User: A lysine on one helix of my target, a BrnT family toxin, sits between two aspartates of an antibody Fv. What would improve the interface around it?

Target: MKFEWDTKKEKSNIKKHEVSFEQAAYVFSDAYSLTLFDEEHSEDEDRWILLGKSLNEILLVVVHTFRDKDGIEIVRIISARNATKKEQKIYNERCPL

Starting Fv: VH: QVQLVQSGAEVKKPGASVKVSCKAFGYTFTNHSIHWVRQAPGQGLEWVGWIVPDNGRTNYAQKFQGRVTMTRDTSISTAYMELSRLRSDDTAVYYCARLEFTAKGPTGLGYWGQGTMVTVSS VL: DIQMTQSPSSVSASVGDRVTIACRASQSVDDDLNWYQQRPGKAPQLLIYAASTLLSGVPSRFSGSGSGTDFTLTINSLQPEDFATYYCQQDYSDPSTFGGGTKLEIK

The two are predicted to dock like this:
Amino acid sequence: MKFEWDTKKEKSNIKKHEVSFEQAAYVFSDAYSLTLFDEEHSEDEDRWILLGKSLNEILLVVVHTFRDKDGIEIVRIISARNATKKEQKIYNERCPL
Amino acid sequence: QVQLVQSGAEVKKPGASVKVSCKAFGYTFTNHSIHWVRQAPGQGLEWVGWIVPDNGRTNYAQKFQGRVTMTRDTSISTAYMELSRLRSDDTAVYYCARLEFTAKGPTGLGYWGQGTMVTVSS
Amino acid sequence: DIQMTQSPSSVSASVGDRVTIACRASQSVDDDLNWYQQRPGKAPQLLIYAASTLLSGVPSRFSGSGSGTDFTLTINSLQPEDFATYYCQQDYSDPSTFGGGTKLEIK
Repeated sequence: MKFEWDTKKEKSNIKKHEVSFEQAAYVFSDAYSLTLFDEEHSEDEDRWILLGKSLNEILLVVVHTFRDKDGIEIVRIISARNATKKEQKIYNERCPL
Repeated sequence: QVQLVQSGAEVKKPGASVKVSCKAFGYTFTNHSIHWVRQAPGQGLEWVGWIVPDNGRTNYAQKFQGRVTMTRDTSISTAYMELSRLRSDDTAVYYCARLEFTAKGPTGLGYWGQGTMVTVSS
Repeated sequence: DIQMTQSPSSVSASVGDRVTIACRASQSVDDDLNWYQQRPGKAPQLLIYAASTLLSGVPSRFSGSGSGTDFTLTINSLQPEDFATYYCQQDYSDPSTFGGGTKLEIK
């Protein structure tokens, strides 16, 4: 799985949320992650919402798109933040133990 | 188009059981929790519980513990609610509803079935 | 369980009026408070979530405010289609609970 992102957006995201897009990329390895289509923000390009764990059991919400470059699917990370208590509850309901 | 379509009205005697179905259309069924909410005639809304279709996990309001069972069949995108040992005060419209989730988190119950009237009378 | 108390239980108003509906939780629910509209014979419809966020497609005459235990739904410039019953709901903790409802009747 290949990733891309805007480095200016990552710097802004780190300042705002204290989450790097490298940390966000690890969430795509969580077998219990929840992926949802972002119905409100997908007019120009399909946006997805990923709720799942990164390294060190930190629960993140990652907004991303998919792009195809020369037959290779690339995940474009747009934003990432820590999950709220309500999101932790939803994740726990879907994750074993 | 997201849509939830419920089974038809039921008339039952006290002590019987009822099983209401809720078929989902227009989205990935396993990605959203299904909540069940009932409404007795002329009364307000009462939460019964939820099911996570992906793993079948449930949570029920304490009032219904031991009498309600929520299940699903992911092959036909259908959730079920079964209520046993029916009594007259279980007479209500039973709704299924999809929990909404956005980039800002869970947002409430955005899509509802049309409701299933269950009448319990002797 | 968290009890939700709605007031008034009913209100009668004219087209163009401003209507305010209150919802009080027995303990803090932060901003995890939703508002629903239910027209006669129909399923409820979500209007507002997270206390104050309008669902896409909901008219801007609807607004919500509050946090913690005290919440308000306001309808500015009431329209004929707003004749319905309104419910608040906390989804802060299970069991989720609804207010008793407020029936809005148009004079």

Model: That is target K86, paired with light-chain D32 and D91, numbering sequentially along each chain. Nearby, heavy-chain F101 lies against target L36 and I90. Every structure and effect here comes from comparing computed models, not from measurement.

User: Heavy-chain V52 touches target E93, L99 grazes I90, and P106 rests on K86 and I90. Hypothetically, would V52K/L99M/P106Q make binding worse or better?

Model: Much worse, by prediction, so the start stays. No reliable pose emerges, and the three effects cannot be separated.

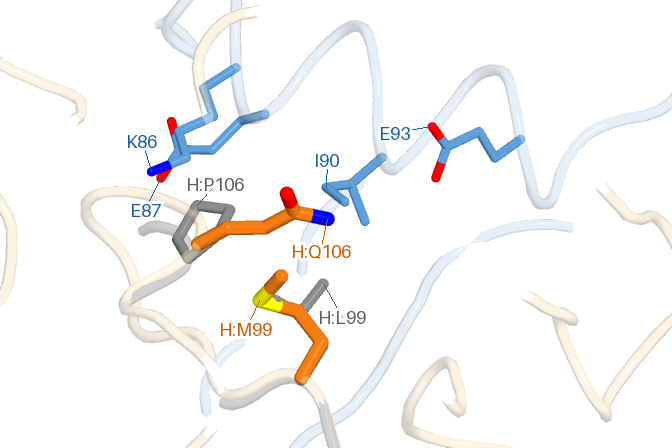
Heavy-chain P106Q/L99M laid onto the earlier pose near target K86, E87, I90 and E93, with old side chains gray, new ones orange and the target blue. The close-ups each come from a single predicted structure, whose polar contacts are dashed; some don't hold up in repeat predictions, and the text doesn't count them.

User: Heavy-chain N31 hydrogen-bonds to target T35's backbone, S33 has no stable contact, and K104 brushes R81 and E87. Weaker or stronger with N31R/S33D/K104N?

Model: Stronger in the model, and all three carry forward. In CDR-H1, R31 keeps the bond, leans on target T35 and bonds to R94 through its own backbone. D33 forms a salt bridge with target R94, though it also approaches the like-charged E93. These gains may outweigh a lost bond from heavy-chain N55, but no replacement is tested alone.

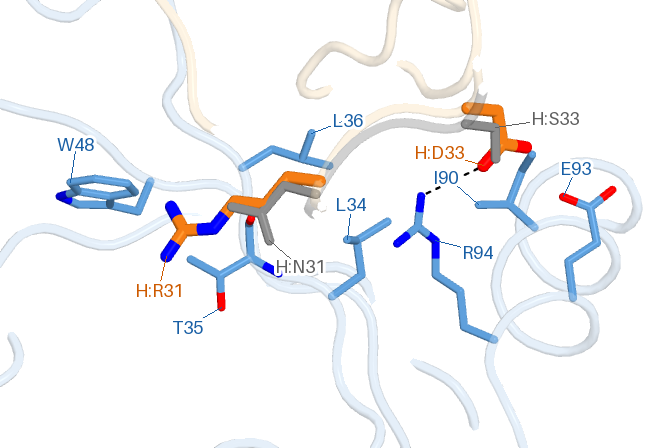
Heavy-chain N31R/S33D near target T35, E93 and R94.

User: Light-chain V29, in CDR-L1, makes no lasting target contact. Is binding better after V29I, or not?

Model: Not better; it is predicted to be about unchanged, so valine stays. Isoleucine does not engage the target either.

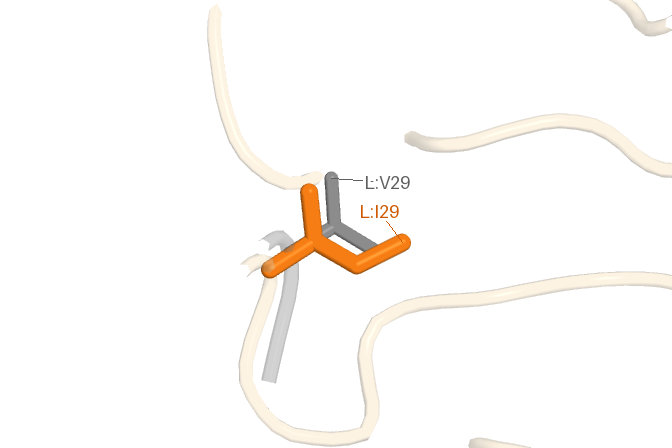
Light-chain V29I, with no target residue close enough to draw.

User: Heavy-chain R31 contacts target T35 and R94, and P106 meets K86 and I90. Light-chain D94 pairs with target K89. Is heavy-chain R31K/P106N with light-chain D94L an improvement or a regression?

Model: A large predicted regression from the best design so far, with no dependable pose. Losing the proline or the salt bridge could contribute.

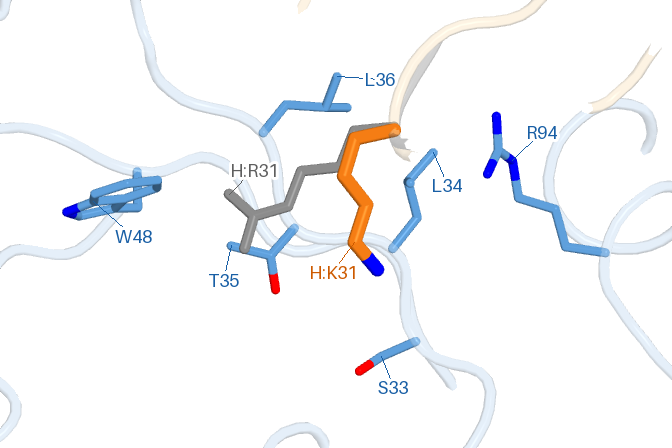
Heavy-chain R31K laid onto the earlier pose near target T35, L36 and R94.

User: Hypothetically, would heavy-chain P106R alone, at that contact with target K86 and I90, make binding worse or better?

Model: Far worse in the prediction, which cannot place the antibody with confidence. Proline probably shapes CDR-H3 while offering target I90 a compact nonpolar ring. Arginine, glutamine and asparagine would all lack those properties.

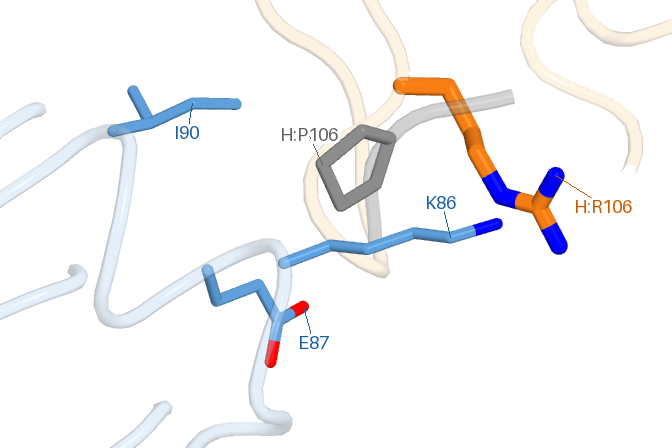
Heavy-chain P106R near target K86, E87 and I90.

User: In CDR-H3, heavy-chain L99 skims target I90 and G110 has no regular partner. Weaker or stronger with L99I/G110A?

Model: Stronger, as computed, making this the best design so far. I99 still only skims the target and A110 gains no partner. Elsewhere, heavy-chain E100 meets target E40 while some other contacts disappear. The contacts do not explain the gain, though a better-supported loop might.

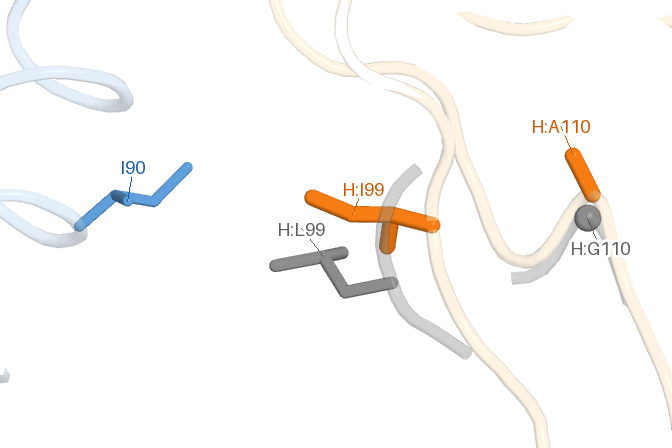
Heavy-chain L99I/G110A with target I90.

User: Heavy-chain R31 now touches target L34, T35 and R94, and G105 grazes R81 and E87. Light-chain S56 rests on target E40. Is binding better after heavy-chain R31Y/G105Y with light-chain S56M, or not?

Model: Not. It is predicted to be far worse. Y31 shifts to target L36, Y105 reaches T84, and M56 stays against E40. Heavy-chain R98 loses its salt bridge with target E39, suggesting that the added bulk disturbs the fit.

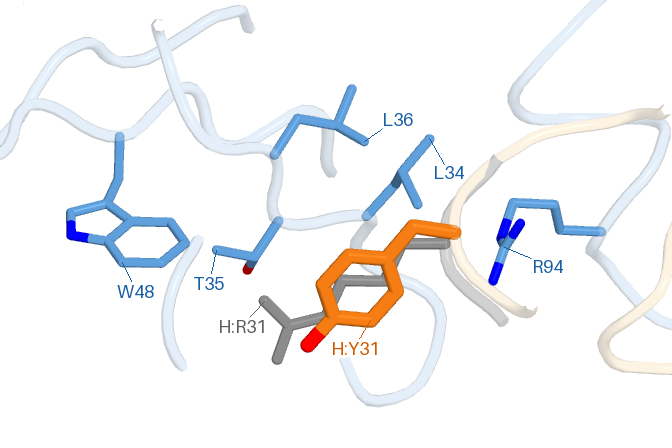
Heavy-chain R31Y near target L34, T35, L36 and R94.

User: Heavy-chain Y111 lightly touches target E39, and light-chain S56 sits against target E40. Is Y111D/S56N an improvement or a regression?

Model: A large modelled regression. D111 holds no contact, N56 only brushes target E40, and heavy-chain R98 again loses target E39. Another negative charge beside these glutamates is plausibly unwelcome, although either replacement could contribute.

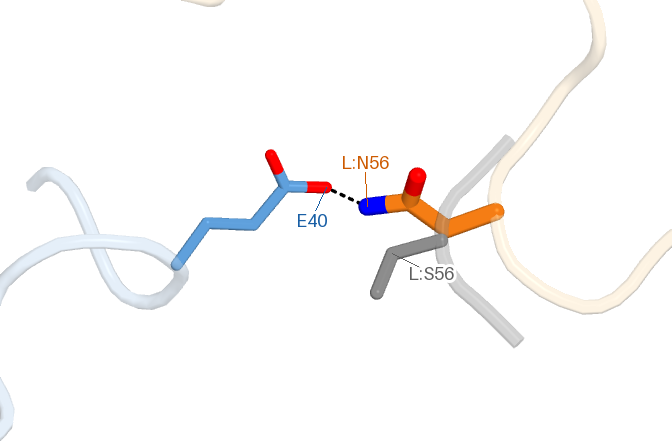
Light-chain S56N near target E40.

User: Heavy-chain E100 lies against target E39 and E40, which share its charge. Hypothetically, would E100R make binding worse or better?

Model: Better, the model predicts, and it is kept. R100 still lies against both glutamates and forms a salt bridge with target E40. Heavy-chain T102 and Y111 also settle against this acidic loop. Turning repulsion into attraction is the likely reason.

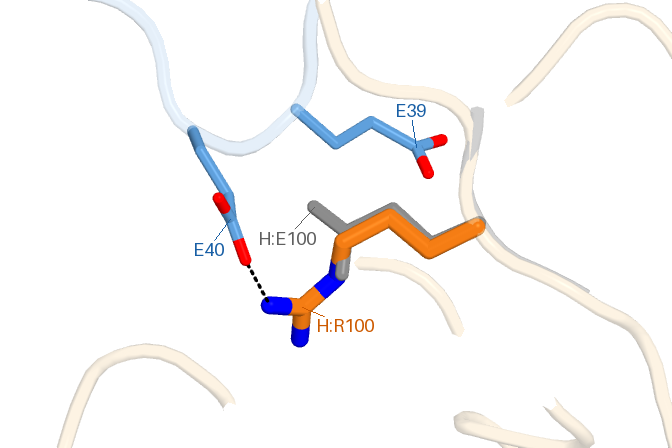
Heavy-chain E100R near target E39 and E40.

User: The backbones of heavy-chain T30 and A103 bond to target R94 and R81 respectively, and light-chain D91 pairs with target K86. Weaker or stronger with heavy-chain T30Y/A103D and light-chain D91Y?

Model: Much weaker, by prediction. Y30 loses its contact and Y91 gives up the salt bridge. D103 keeps its backbone bond but brings negative charge near target D38. Any of these could be costly.

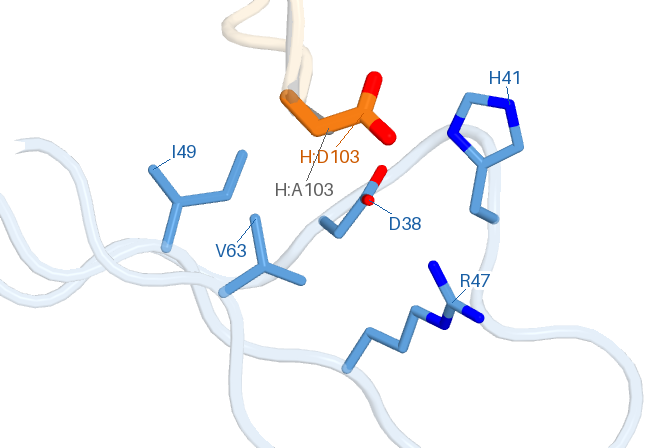
Heavy-chain A103D near target D38, I49 and V63.

User: Heavy-chain D33 sits near target E93, while G105 just reaches R81 and E87. Is binding better after D33P/G105P, or not?

Model: Not. Expected binding is far worse. P33 has no stable contact, and P105 touches target T84, as tyrosine did there. Proline restricts the backbone and removes its amide hydrogen, which may distort either loop.

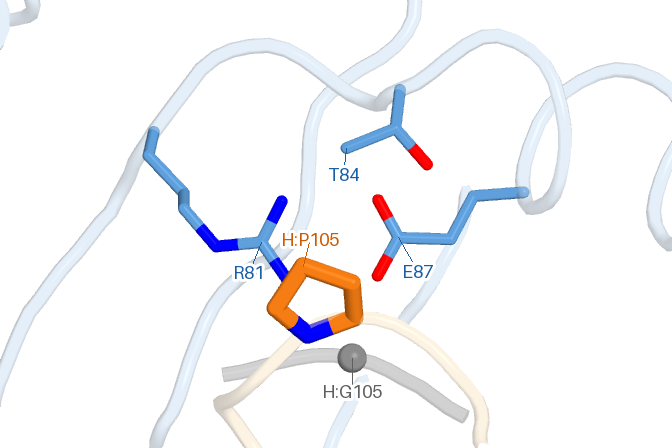
Heavy-chain G105P near target R81, T84 and E87.

User: Heavy-chain I99 grazes target I90. Light-chain D30 has no steady partner, and L55 skims target E40. Is heavy-chain I99V with light-chain D30S/L55F an improvement or a regression?

Model: Neither; predicted binding is on par, so the best design so far stands. None of the new residues holds a target contact, which suggests these positions are peripheral.

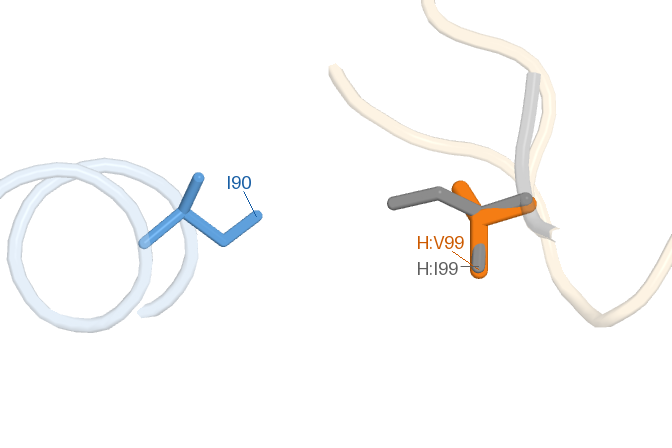
Heavy-chain I99V with target I90.

User: Heavy-chain R100 pairs with target E40, and F101 covers L36 and I90. Hypothetically, would R100D/F101M make binding worse or better?

Model: Worse, as modelled. M101 keeps both hydrophobic partners, but D100 disengages, and heavy-chain R98, T102 and Y111 lose interactions with target E39 and E40. Renewed repulsion seems likely, though losing the aromatic ring may also matter.

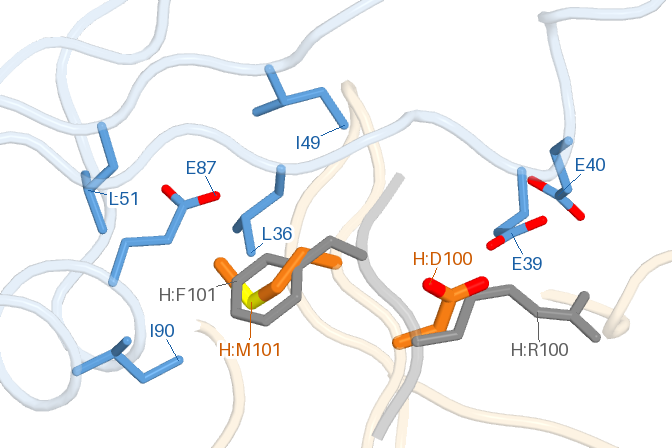
Heavy-chain R100D/F101M near target L36, E39, E40 and I90.

User: Heavy-chain Y111 now rests on target E39 and hydrogen-bonds to it. Weaker or stronger with Y111R?

Model: Weaker in the prediction, even though heavy-chain R111 and R100 both gain salt bridges with target E39. The new contacts do not explain that. Tyrosine's ring may support the loop base in a way that neither arginine nor aspartate can.

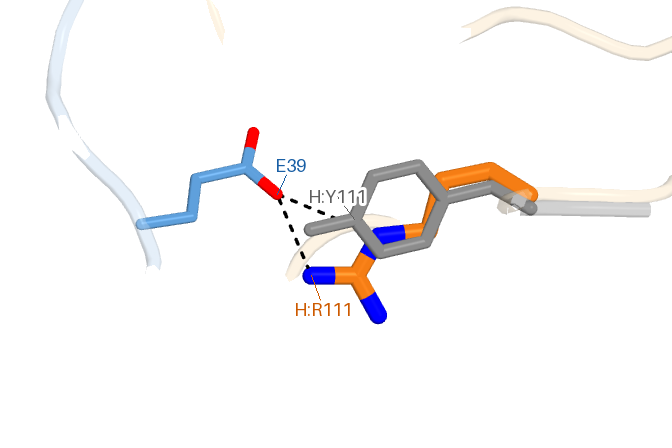
Heavy-chain Y111R near target E39.

User: Heavy-chain R100 meets target E39 and E40, while P106 nestles against K86, E87 and I90. Is R100I/P106N an improvement or a regression?

Model: A large computed regression, without a trustworthy pose. The variant removes both the positive charge and the proline, and each loss may contribute.

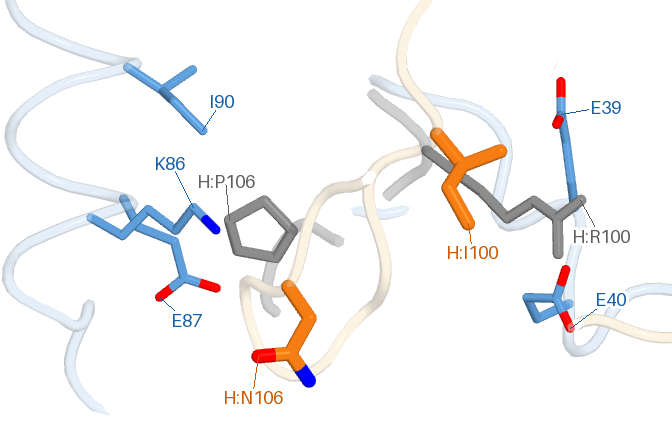
Heavy-chain R100I/P106N near target E39, E40, K86 and I90.

User: Which design is best overall?

Model: The one carrying heavy-chain N31R/S33D/L99I/E100R/K104N/G110A, with the light chain unchanged. Its modelled interface is confident, and it is predicted to bind far better than the start.

Final Fv: VH: QVQLVQSGAEVKKPGASVKVSCKAFGYTFTRHDIHWVRQAPGQGLEWVGWIVPDNGRTNYAQKFQGRVTMTRDTSISTAYMELSRLRSDDTAVYYCARIRFTANGPTGLAYWGQGTMVTVSS VL: DIQMTQSPSSVSASVGDRVTIACRASQSVDDDLNWYQQRPGKAPQLLIYAASTLLSGVPSRFSGSGSGTDFTLTINSLQPEDFATYYCQQDYSDPSTFGGGTKLEIK

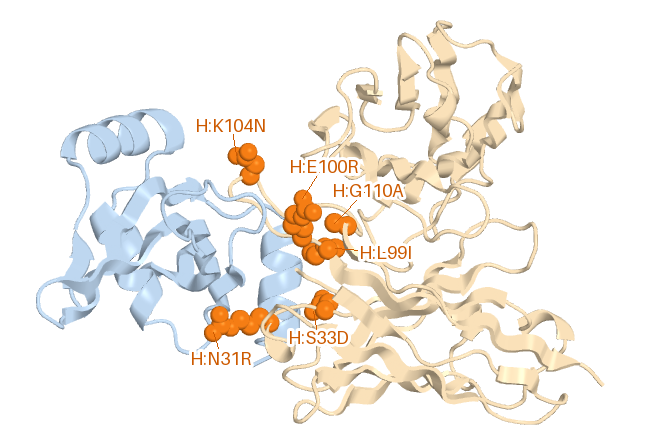
The whole final complex, with the target pale blue, the binder pale orange and side chains that differ from the start as orange spheres.

User: What does this target want from a binder?

Model: The predictions favor matched charges around a hydrophobic center. Heavy-chain F101 covers target L36 and I90, with P106 against the adjoining helix surface. Every variant lacking that proline loses a reliable pose.

Target E39 and E40 suit arginines at heavy-chain 98 and 100, the latter supported by a single replacement, together with tyrosine at 111. Target K86 and K89 suit the light-chain aspartates at 32, 91 and 94. Hydrogen bonds from heavy-chain T30, R31, N55, R57 and A103 complete the interface.

The predictions argue against acidic residues facing target D38 through E40, and against trading heavy-chain Y111 for an extra salt bridge. Bulky or rigid residues at heavy-chain 105 also look unfavorable, though that evidence comes only from combined replacements.